# Covering a greasy patch with charged edges

How can a small protein cover a nonpolar surface when charged groups sit right beside it? Burying valine, leucine and phenylalanine is generally favorable, while taking water away from a charge is costly. The helices and loops of this site, on a phage tail assembly protein from Fretibacterium, pose both problems at once.

The target, possibly one domain of the protein: MQIKLSHPVVSDGTELRVLNLRRPKVRDVLLAAKIGGTDEEKEIRVLANLCEVAPDVVEELDMADYKKLQDGYRSFFEEDGRA

The starting binder, a 94-residue minibinder: MSSESFRDLLRRALRGDRSAIREIYRRVERVGDVSEEELESKVEAVIRSGSSFLYMAFMAVMYALSEEGEYSEEELREWLEALFEIIDEHEREQ

The predicted pose of the binder on its target:
């Protein structure tokens, strides 16, 4: 899933204008929880892993762009098992 | 098979709809040693938390439970137990 950033961020000297959010697995969430920290830190780790970026990239996002990641995560659960 | 989508069922449960919670319980009871009262208590804790992360975790595990035959009972049980511990840890920090 492609997420266009209204406010690009820099990662390793490269300006990122788009993040690619992959489909989540249960393991992605459980691994983030095992590291500990606040729930906000855990959420950032999940979203960073799904975008394949360092957590500090997600931490530097504009709040409107961060919300796009949250909405993107939730959208993967729009269709359940019809099969 | 003609019933409400599982996503819509989960949304109702996370708003406190007890009939939705009971329907989810039928799936949960097949995998773990969990009472309906225990499941209801965990759902209420997630709602009470206002935590986006707890919602993320709850959705991921419940969705995996809805995919019949995709995962072993052992995997599903481990994930359900991990979810409940995540919720309990949050409650201890409050």
């Amino acid at each position: 899933m492609q997420i266009k950033l209204s406010h690009p961020v820099v990662s390793d000297g490269t300006e990122l204008r788009v993040l690619n959010l992959r489909r989540p697995k249960v393991r992605d969430v459980l691994l983030a929880a095992k590291i500990g920290g606040t729930d906000e830190e855990k959420e950032i780790r999940v979203l960073a892993n799904l975008c394949e970026v360092a957590p500090d990239v997600v931490e530097e996002l504009d709040m409107a762009d961060y919300k796009k990641l949250q909405d993107g995560y939730r959208s993967f659960f729009e269709e359940d098992g019809r099969a | 098979m003609s019933s409400e989508s599982f996503r819509d069922l989960l949304r109702r449960a996370l708003r406190g709809d007890r009939s939705a919670i009971r329907e989810i319980y039928r799936r949960v009871e097949r995998v773990g040693d969990v009472s309906e009262e225990e499941l209801e208590s965990k759902v209420e804790a997630v709602i009470r938390s206002g935590s986006s992360f707890l919602y993320m975790a709850f959705m991921a595990v419940m969705y995996a439970l809805s995919e019949e035959g995709e995962y072993s009972e052992e995997e599903l049980r481990e994930w359900l137990e991990a979810l409940f511990e995540i919720i309990d840890e949050h409650e201890r920090e409050q």

Nothing here is measured in a laboratory: a model computes the structures and judges each outcome from the interface. Every round edits the incumbent, the best binder so far. Residues belong to the binder unless marked as the target's.

## Round 1: M56E

Can glutamate replace methionine in helix 4?

Prediction: M56E is very harmful. M56 lies against target E43, V46, L47 and Y73, and its backbone hydrogen-bonds to that tyrosine. With glutamate, the model finds no reliable pose. Burying a negative charge among nonpolar groups, beside another acid, is probably too costly.

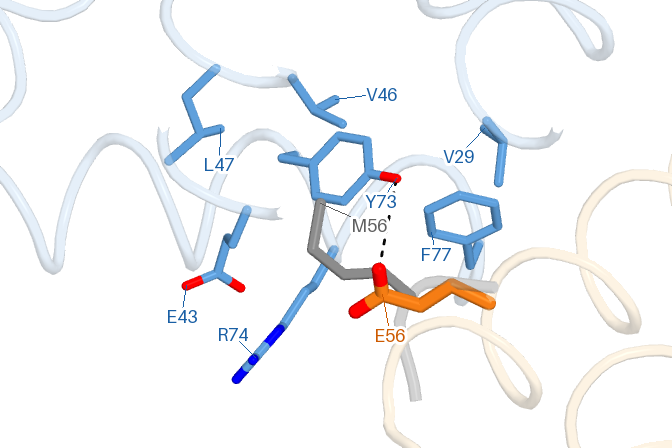
M56E near target E43, V46, L47 and Y73, with the old side chain gray, the new one orange and target residues blue. Only one of the repeated predictions is pictured each time, with dashes for its possible hydrogen bonds; the text follows the consensus of the predictions, so the two can differ.

## Round 2: R7K

Does helix 1 care which positive side chain it carries?

Prediction: R7K is harmless, and the incumbent stays. Lysine keeps arginine's packing on target F77 and E78 but loses its hydrogen bond to the target F77 backbone. R11 gains a salt bridge to target E78, which may compensate.

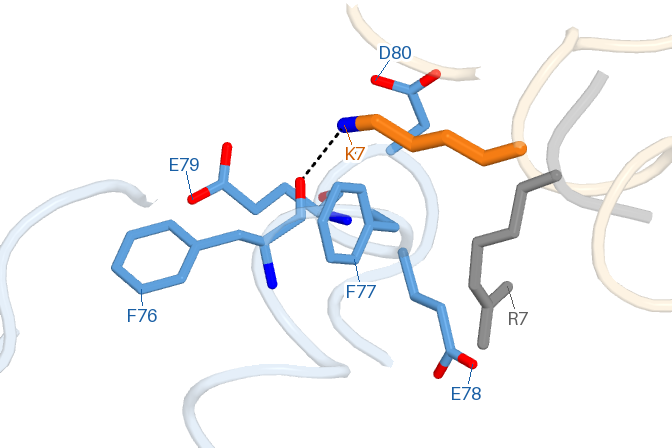
R7K beside target F77, E78 and E79.

## Round 3: A64V

What happens when a small helix 4 residue grows?

Prediction: A64V makes binding less likely. Alanine only grazes target V26, whereas valine packs against it, as V61 now does too. The added contacts do not explain the loss, though valine's branching generally suits helices less well.

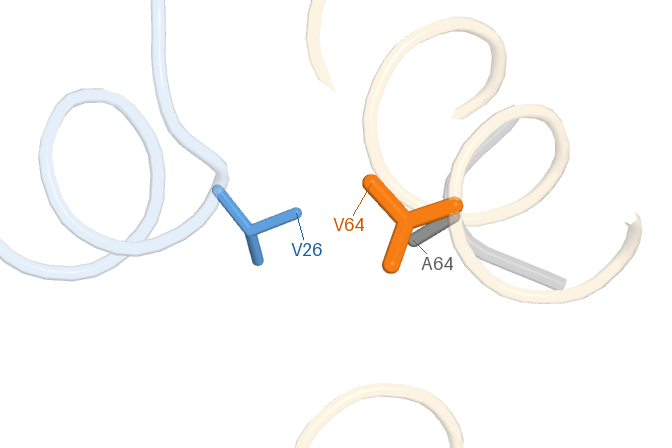
A64V next to target V26.

## Round 4: L54E

How does an acid fare at the edge of helix 4?

Prediction: L54E is harmful. Leucine just brushes target D39, and glutamate brings a like charge close to it. Repulsion plausibly outweighs the new packing of S51 on target D39 and F53 on target V46.

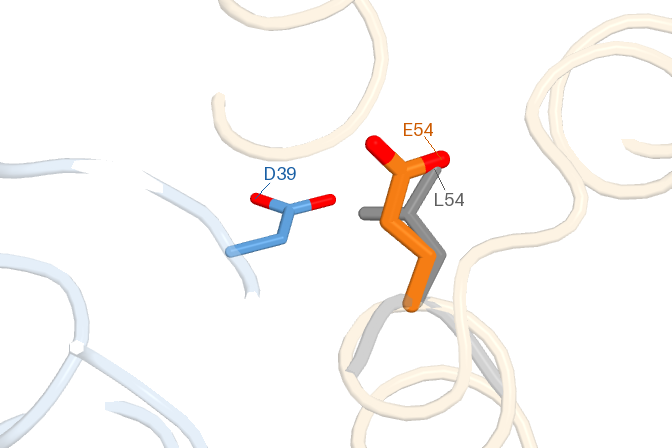
L54E next to target D39.

## Round 5: F6V, R7Q and V61L

What if two edits in helix 1 accompany one in helix 4?

Prediction: the trio is much less likely to bind. Position 6 goes from grazing target D80 to packing on target F77. Q7 gives up target F77 and hydrogen-bonds to target E78, while L61 loses valine's faint touch on target V26. F53 also leaves target A33, but no single edit can be blamed.

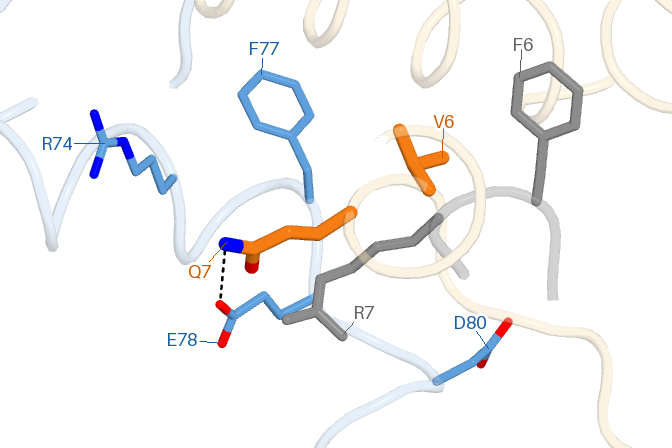
R7Q and F6V near target F77, E78 and D80.

## Round 6: S51H

Can histidine do serine's job in the loop before helix 4?

Prediction: S51H lowers the chance of binding. Serine hydrogen-bonds to target D39, and histidine merely rests against it. A small hydroxyl seems to suit this carboxylate better than a ring does.

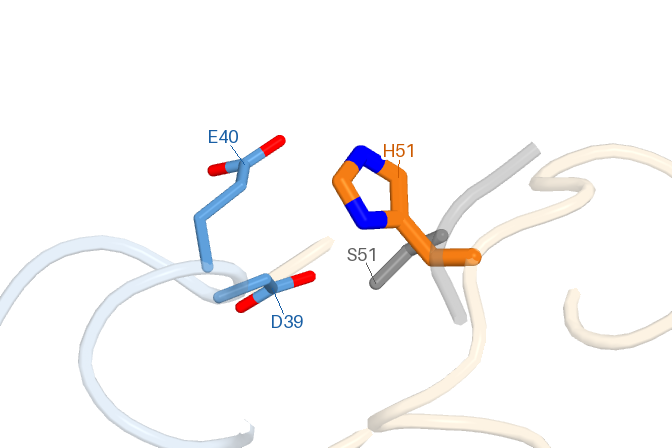
S51H beside target D39 and E40.

## Round 7: R7N and W79F

What follows when side chains shrink in both helix 1 and helix 5?

Prediction: the pair is harmless, leaving the incumbent in place. N7 loses target F77 but still touches target E78, which gains a salt bridge from R11. F79 covers target V26 and L30 as tryptophan does. Neither original side chain appears essential.

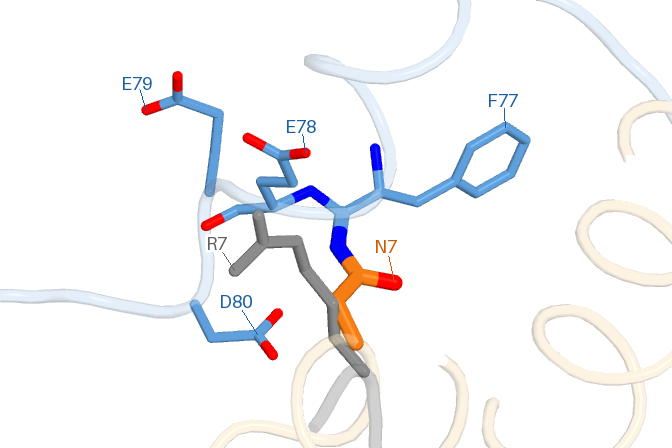
R7N near target F77, E78 and E79.

## Round 8: Y63L, W79F and E89R

How does W79F fare alongside a leucine in helix 4 and a charge reversal in helix 5?

Prediction: binding becomes far less likely. Y63 packs on target F77 and D80, but leucine makes no lasting contact. F79 retains target V26 and L30 and adds target R27. Position 89 moves from grazing target K42 to grazing target A33, K34 and G36, and the pose shifts. Since round 7 tolerates W79F, suspicion falls on the other edits, particularly the loss of the tyrosine.

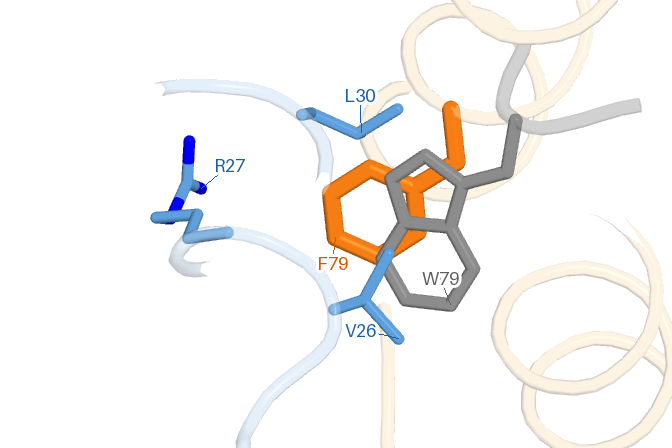
W79F beside target V26, R27 and L30.

## Round 9: S51Y and I86W

What do larger rings do in the loop and helix 5?

Prediction: together they are very harmful. Y51 loses the hydrogen bond to target D39 and only skims target E43. W86 extends isoleucine's contact with target A33 to target V29 and L30, but the pose shifts and A82 leaves target L30. The bulk may displace the binder, although the edits cannot be separated.

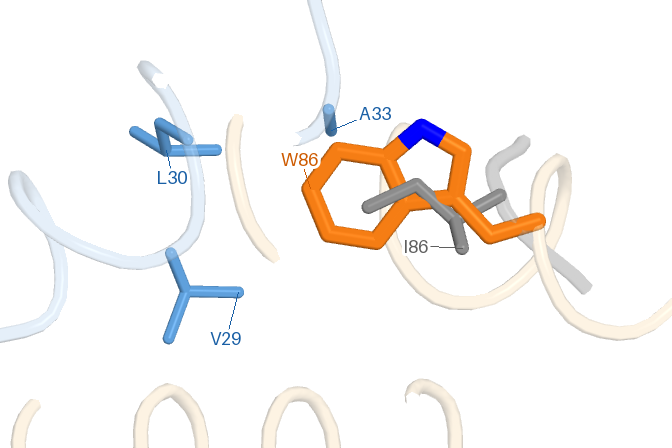
I86W near target V29, L30 and A33.

## Round 10: E4R and W79N

What about a charge reversal in helix 1 with a small polar residue in helix 5?

Prediction: the pair is helpful, and both edits enter the incumbent. Position 4, previously without a stable contact, now brushes target G81 and R82. N79 keeps target V26 but gives up target L30. Meanwhile Y71 reaches target V26 and F53 reaches target V46. Removing tryptophan may let these neighbors settle, but neither edit is tested alone.

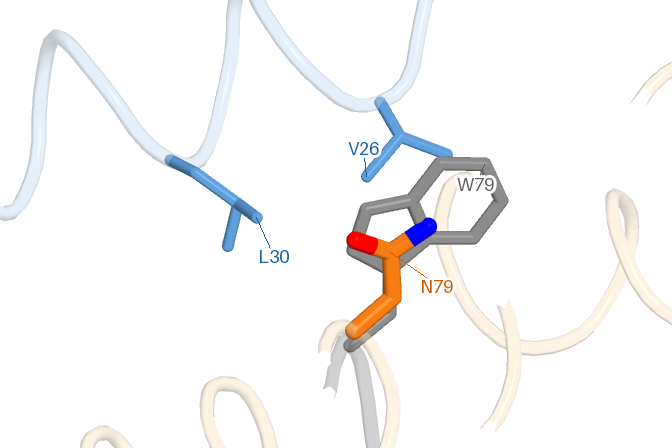
W79N beside target V26 and L30.

## Round 11: F53L

Is leucine interchangeable with phenylalanine in helix 4?

Prediction: F53L sharply reduces the likelihood of binding. The ring spans target V29, A33, D39, K42, E43 and V46. Leucine loses both valines and the glutamate, and M56 slips off target L47. This pocket apparently needs size and shape as well as nonpolar character.

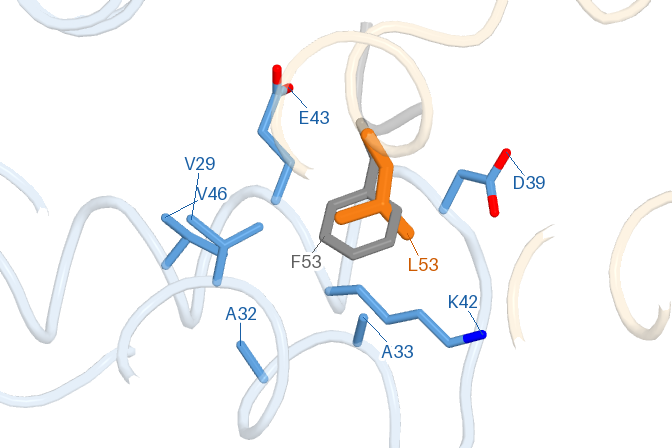
F53L among target V29, A33, D39, K42, E43 and V46.

## Round 12: S5N, M56Q and A57G

How does an uncharged amide fare at 56, with edits next door and in helix 1?

Prediction: the combination is severely harmful. In the incumbent, S5 has no stable contact, A57 grazes target V29, and M56 sits against target V46, L47 and Y73. The variant has no dependable pose. A polar group at 56 is a likely cause, echoing round 1, though glycine could also weaken the helix.

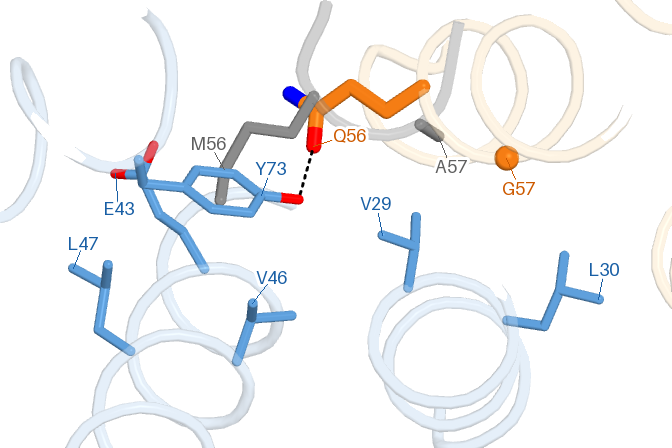
M56Q and A57G near target V29, V46, L47 and Y73.

## Round 13: S52G

What happens when position 52, early in helix 4, loses its side chain?

Prediction: S52G makes binding more likely and joins the incumbent. Serine's hydrogen bond to target E43 disappears, leaving only a light touch, while A57 and A60 now pack on target V29. Glycine perhaps lets the helix seat more closely, a gain worth more than an exposed hydrogen bond.

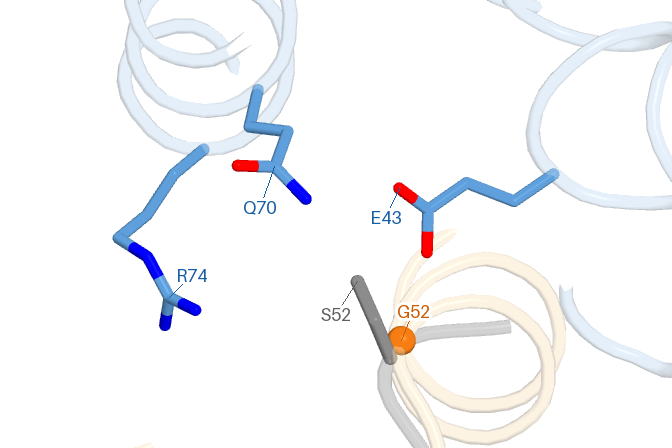
S52G near target E43, Q70 and R74.

## Round 14: F53K and L54M

With target acids nearby, how does lysine fare at 53, alongside methionine at 54?

Prediction: this variant is far less likely to bind. The model cannot place it with confidence. L54 only grazes target D39 in the incumbent, whereas F53 reaches target A33 and V46 and several charged residues. Given round 11, losing the ring is the likelier cause.

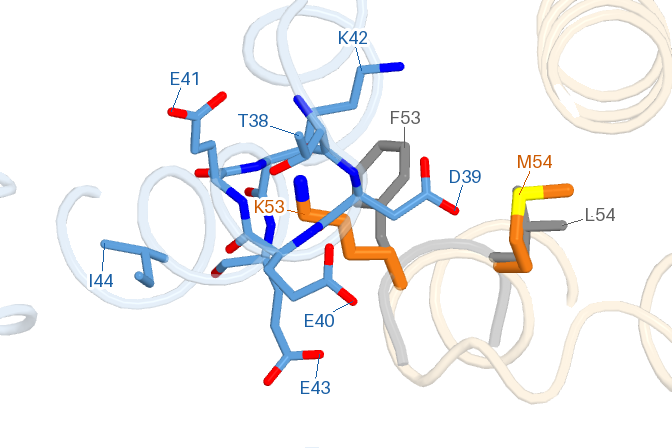
F53K and L54M, overlaid on the earlier design's pose, near target D39, K42 and E43.

## Round 15: A57L

How does a longer side chain fit against target V29?

Prediction: A57L is very harmful. Leucine keeps alanine's contact with that valine and adds target L30. However, A60 moves from target V29 to V26, Y55 leaves target R74, and I86 leaves target A33. The leucine seems to act as a wedge.

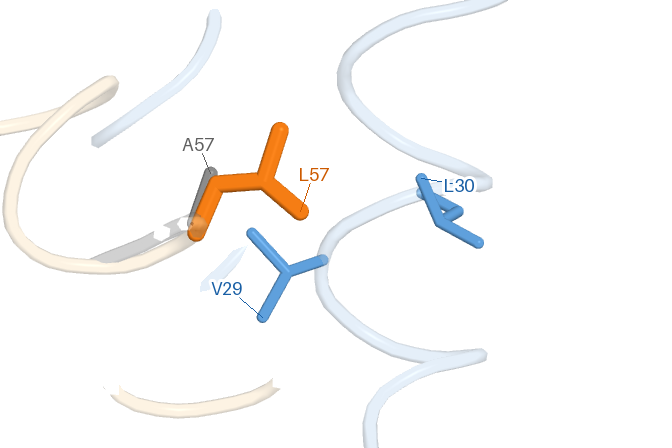
A57L beside target V29 and L30.

## Round 16: A57F, A82L and H90R

What if helices 4 and 5 gain bulk and a positive charge?

Prediction: the chance of binding falls steeply. F57 trades target V29 for target L30 and A33, and L82 trades target L30 for target A33 and K34. R90 replaces histidine's hydrogen bond to target D39 with a salt bridge. Yet F53 loses target E43 and V46, and M56 loses its backbone bond to target Y73. Crowding probably unseats helix 4, though no edit is isolated.

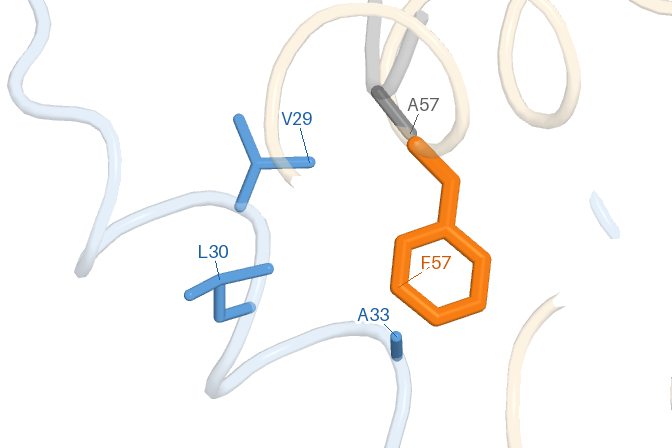
A57F near target V29, L30 and A33.

## Round 17: R7K, K42H and M59L

How does R7K behave in the present incumbent, with edits in helices 3 and 4?

Prediction: the set is helpful, and all three are carried forward. K7 keeps arginine's packing on target F77 and E78, adds target E79, and hydrogen-bonds to the target F76 backbone. It remains near the like charge of target R23. L59 packs on target F77 as methionine does, and binder position 42 has no stable contact either way. Lysine's new contacts are suggestive, but R7K alone is neutral in round 2, so the credit stays unassigned.

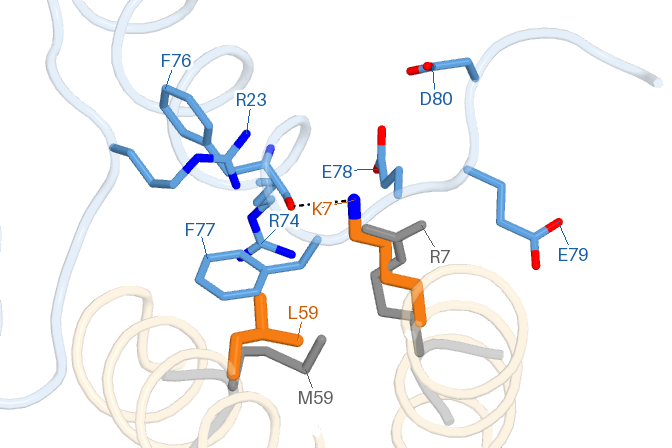
R7K and M59L near target R23, F76, F77, E78 and E79.

## Round 18: K7R and S51V

What if arginine returns to 7 while the loop serine becomes valine?

Prediction: the pair does great harm, so the incumbent stays. No trustworthy pose remains to show lysine's contacts with target F76 through E79 or serine's with target D39. Earlier incumbents carry arginine, which points toward S51V: valine has no hydroxyl to offer the aspartate. That remains an inference.

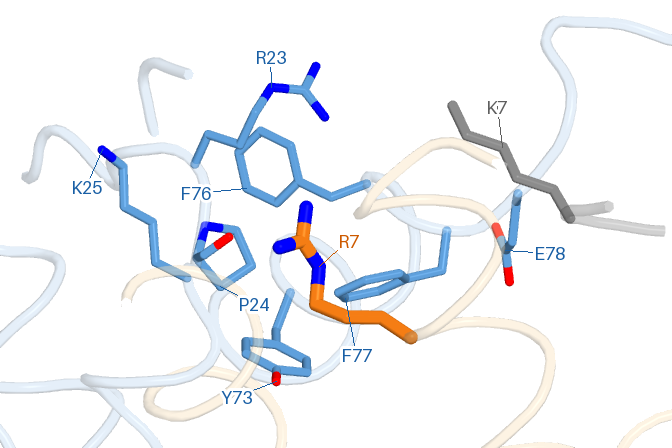
K7R, overlaid on the earlier design's pose, near target R23, F76, F77 and E78.

## What does this target want?

The best design comes from round 17 and carries E4R, R7K, K42H, S52G, M59L and W79N. It is predicted to be far more likely to bind than the start, with a confidently modelled interface.

Its sequence: MSSRSFKDLLRRALRGDRSAIREIYRRVERVGDVSEEELESHVEAVIRSGSGFLYMAFLAVMYALSEEGEYSEEELRENLEALFEIIDEHEREQ

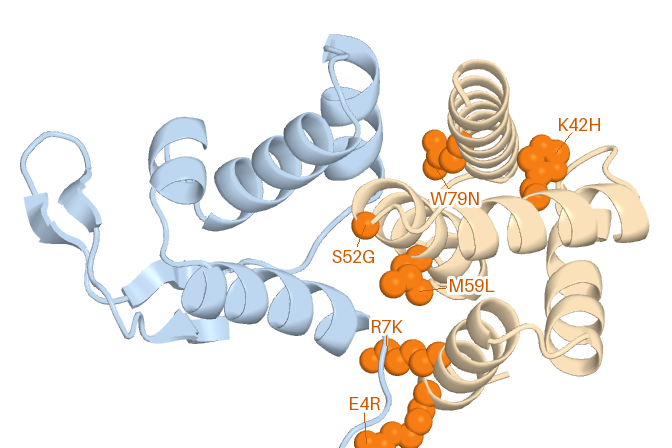
The whole final complex, with the target pale blue, the binder pale orange and side chains that differ from the start as orange spheres.

The predictions favor an interface built on helix 4. Position 53 wants a large aromatic ring reaching target V29, A33 and V46, and 56 wants a nonpolar chain such as methionine against target V46, L47 and Y73. Small residues, G52 and A57, appear to let this helix lie close. L59 and Y63 cover target F77, while A82 and I86 in helix 5 meet target L30 and A33.

At the edges, the model favors serine at 51 to hydrogen-bond with target D39, which H90 also engages. Lysine at 7 and asparagine at 79 belong to the best combination, though both positions tolerate alternatives.

The predictions argue against acids at 54 or 56, a smaller side chain at 53, and extra bulk at 51, 57 or 64. A new contact appears to be worth little here if making it pulls helix 4 out of its seat.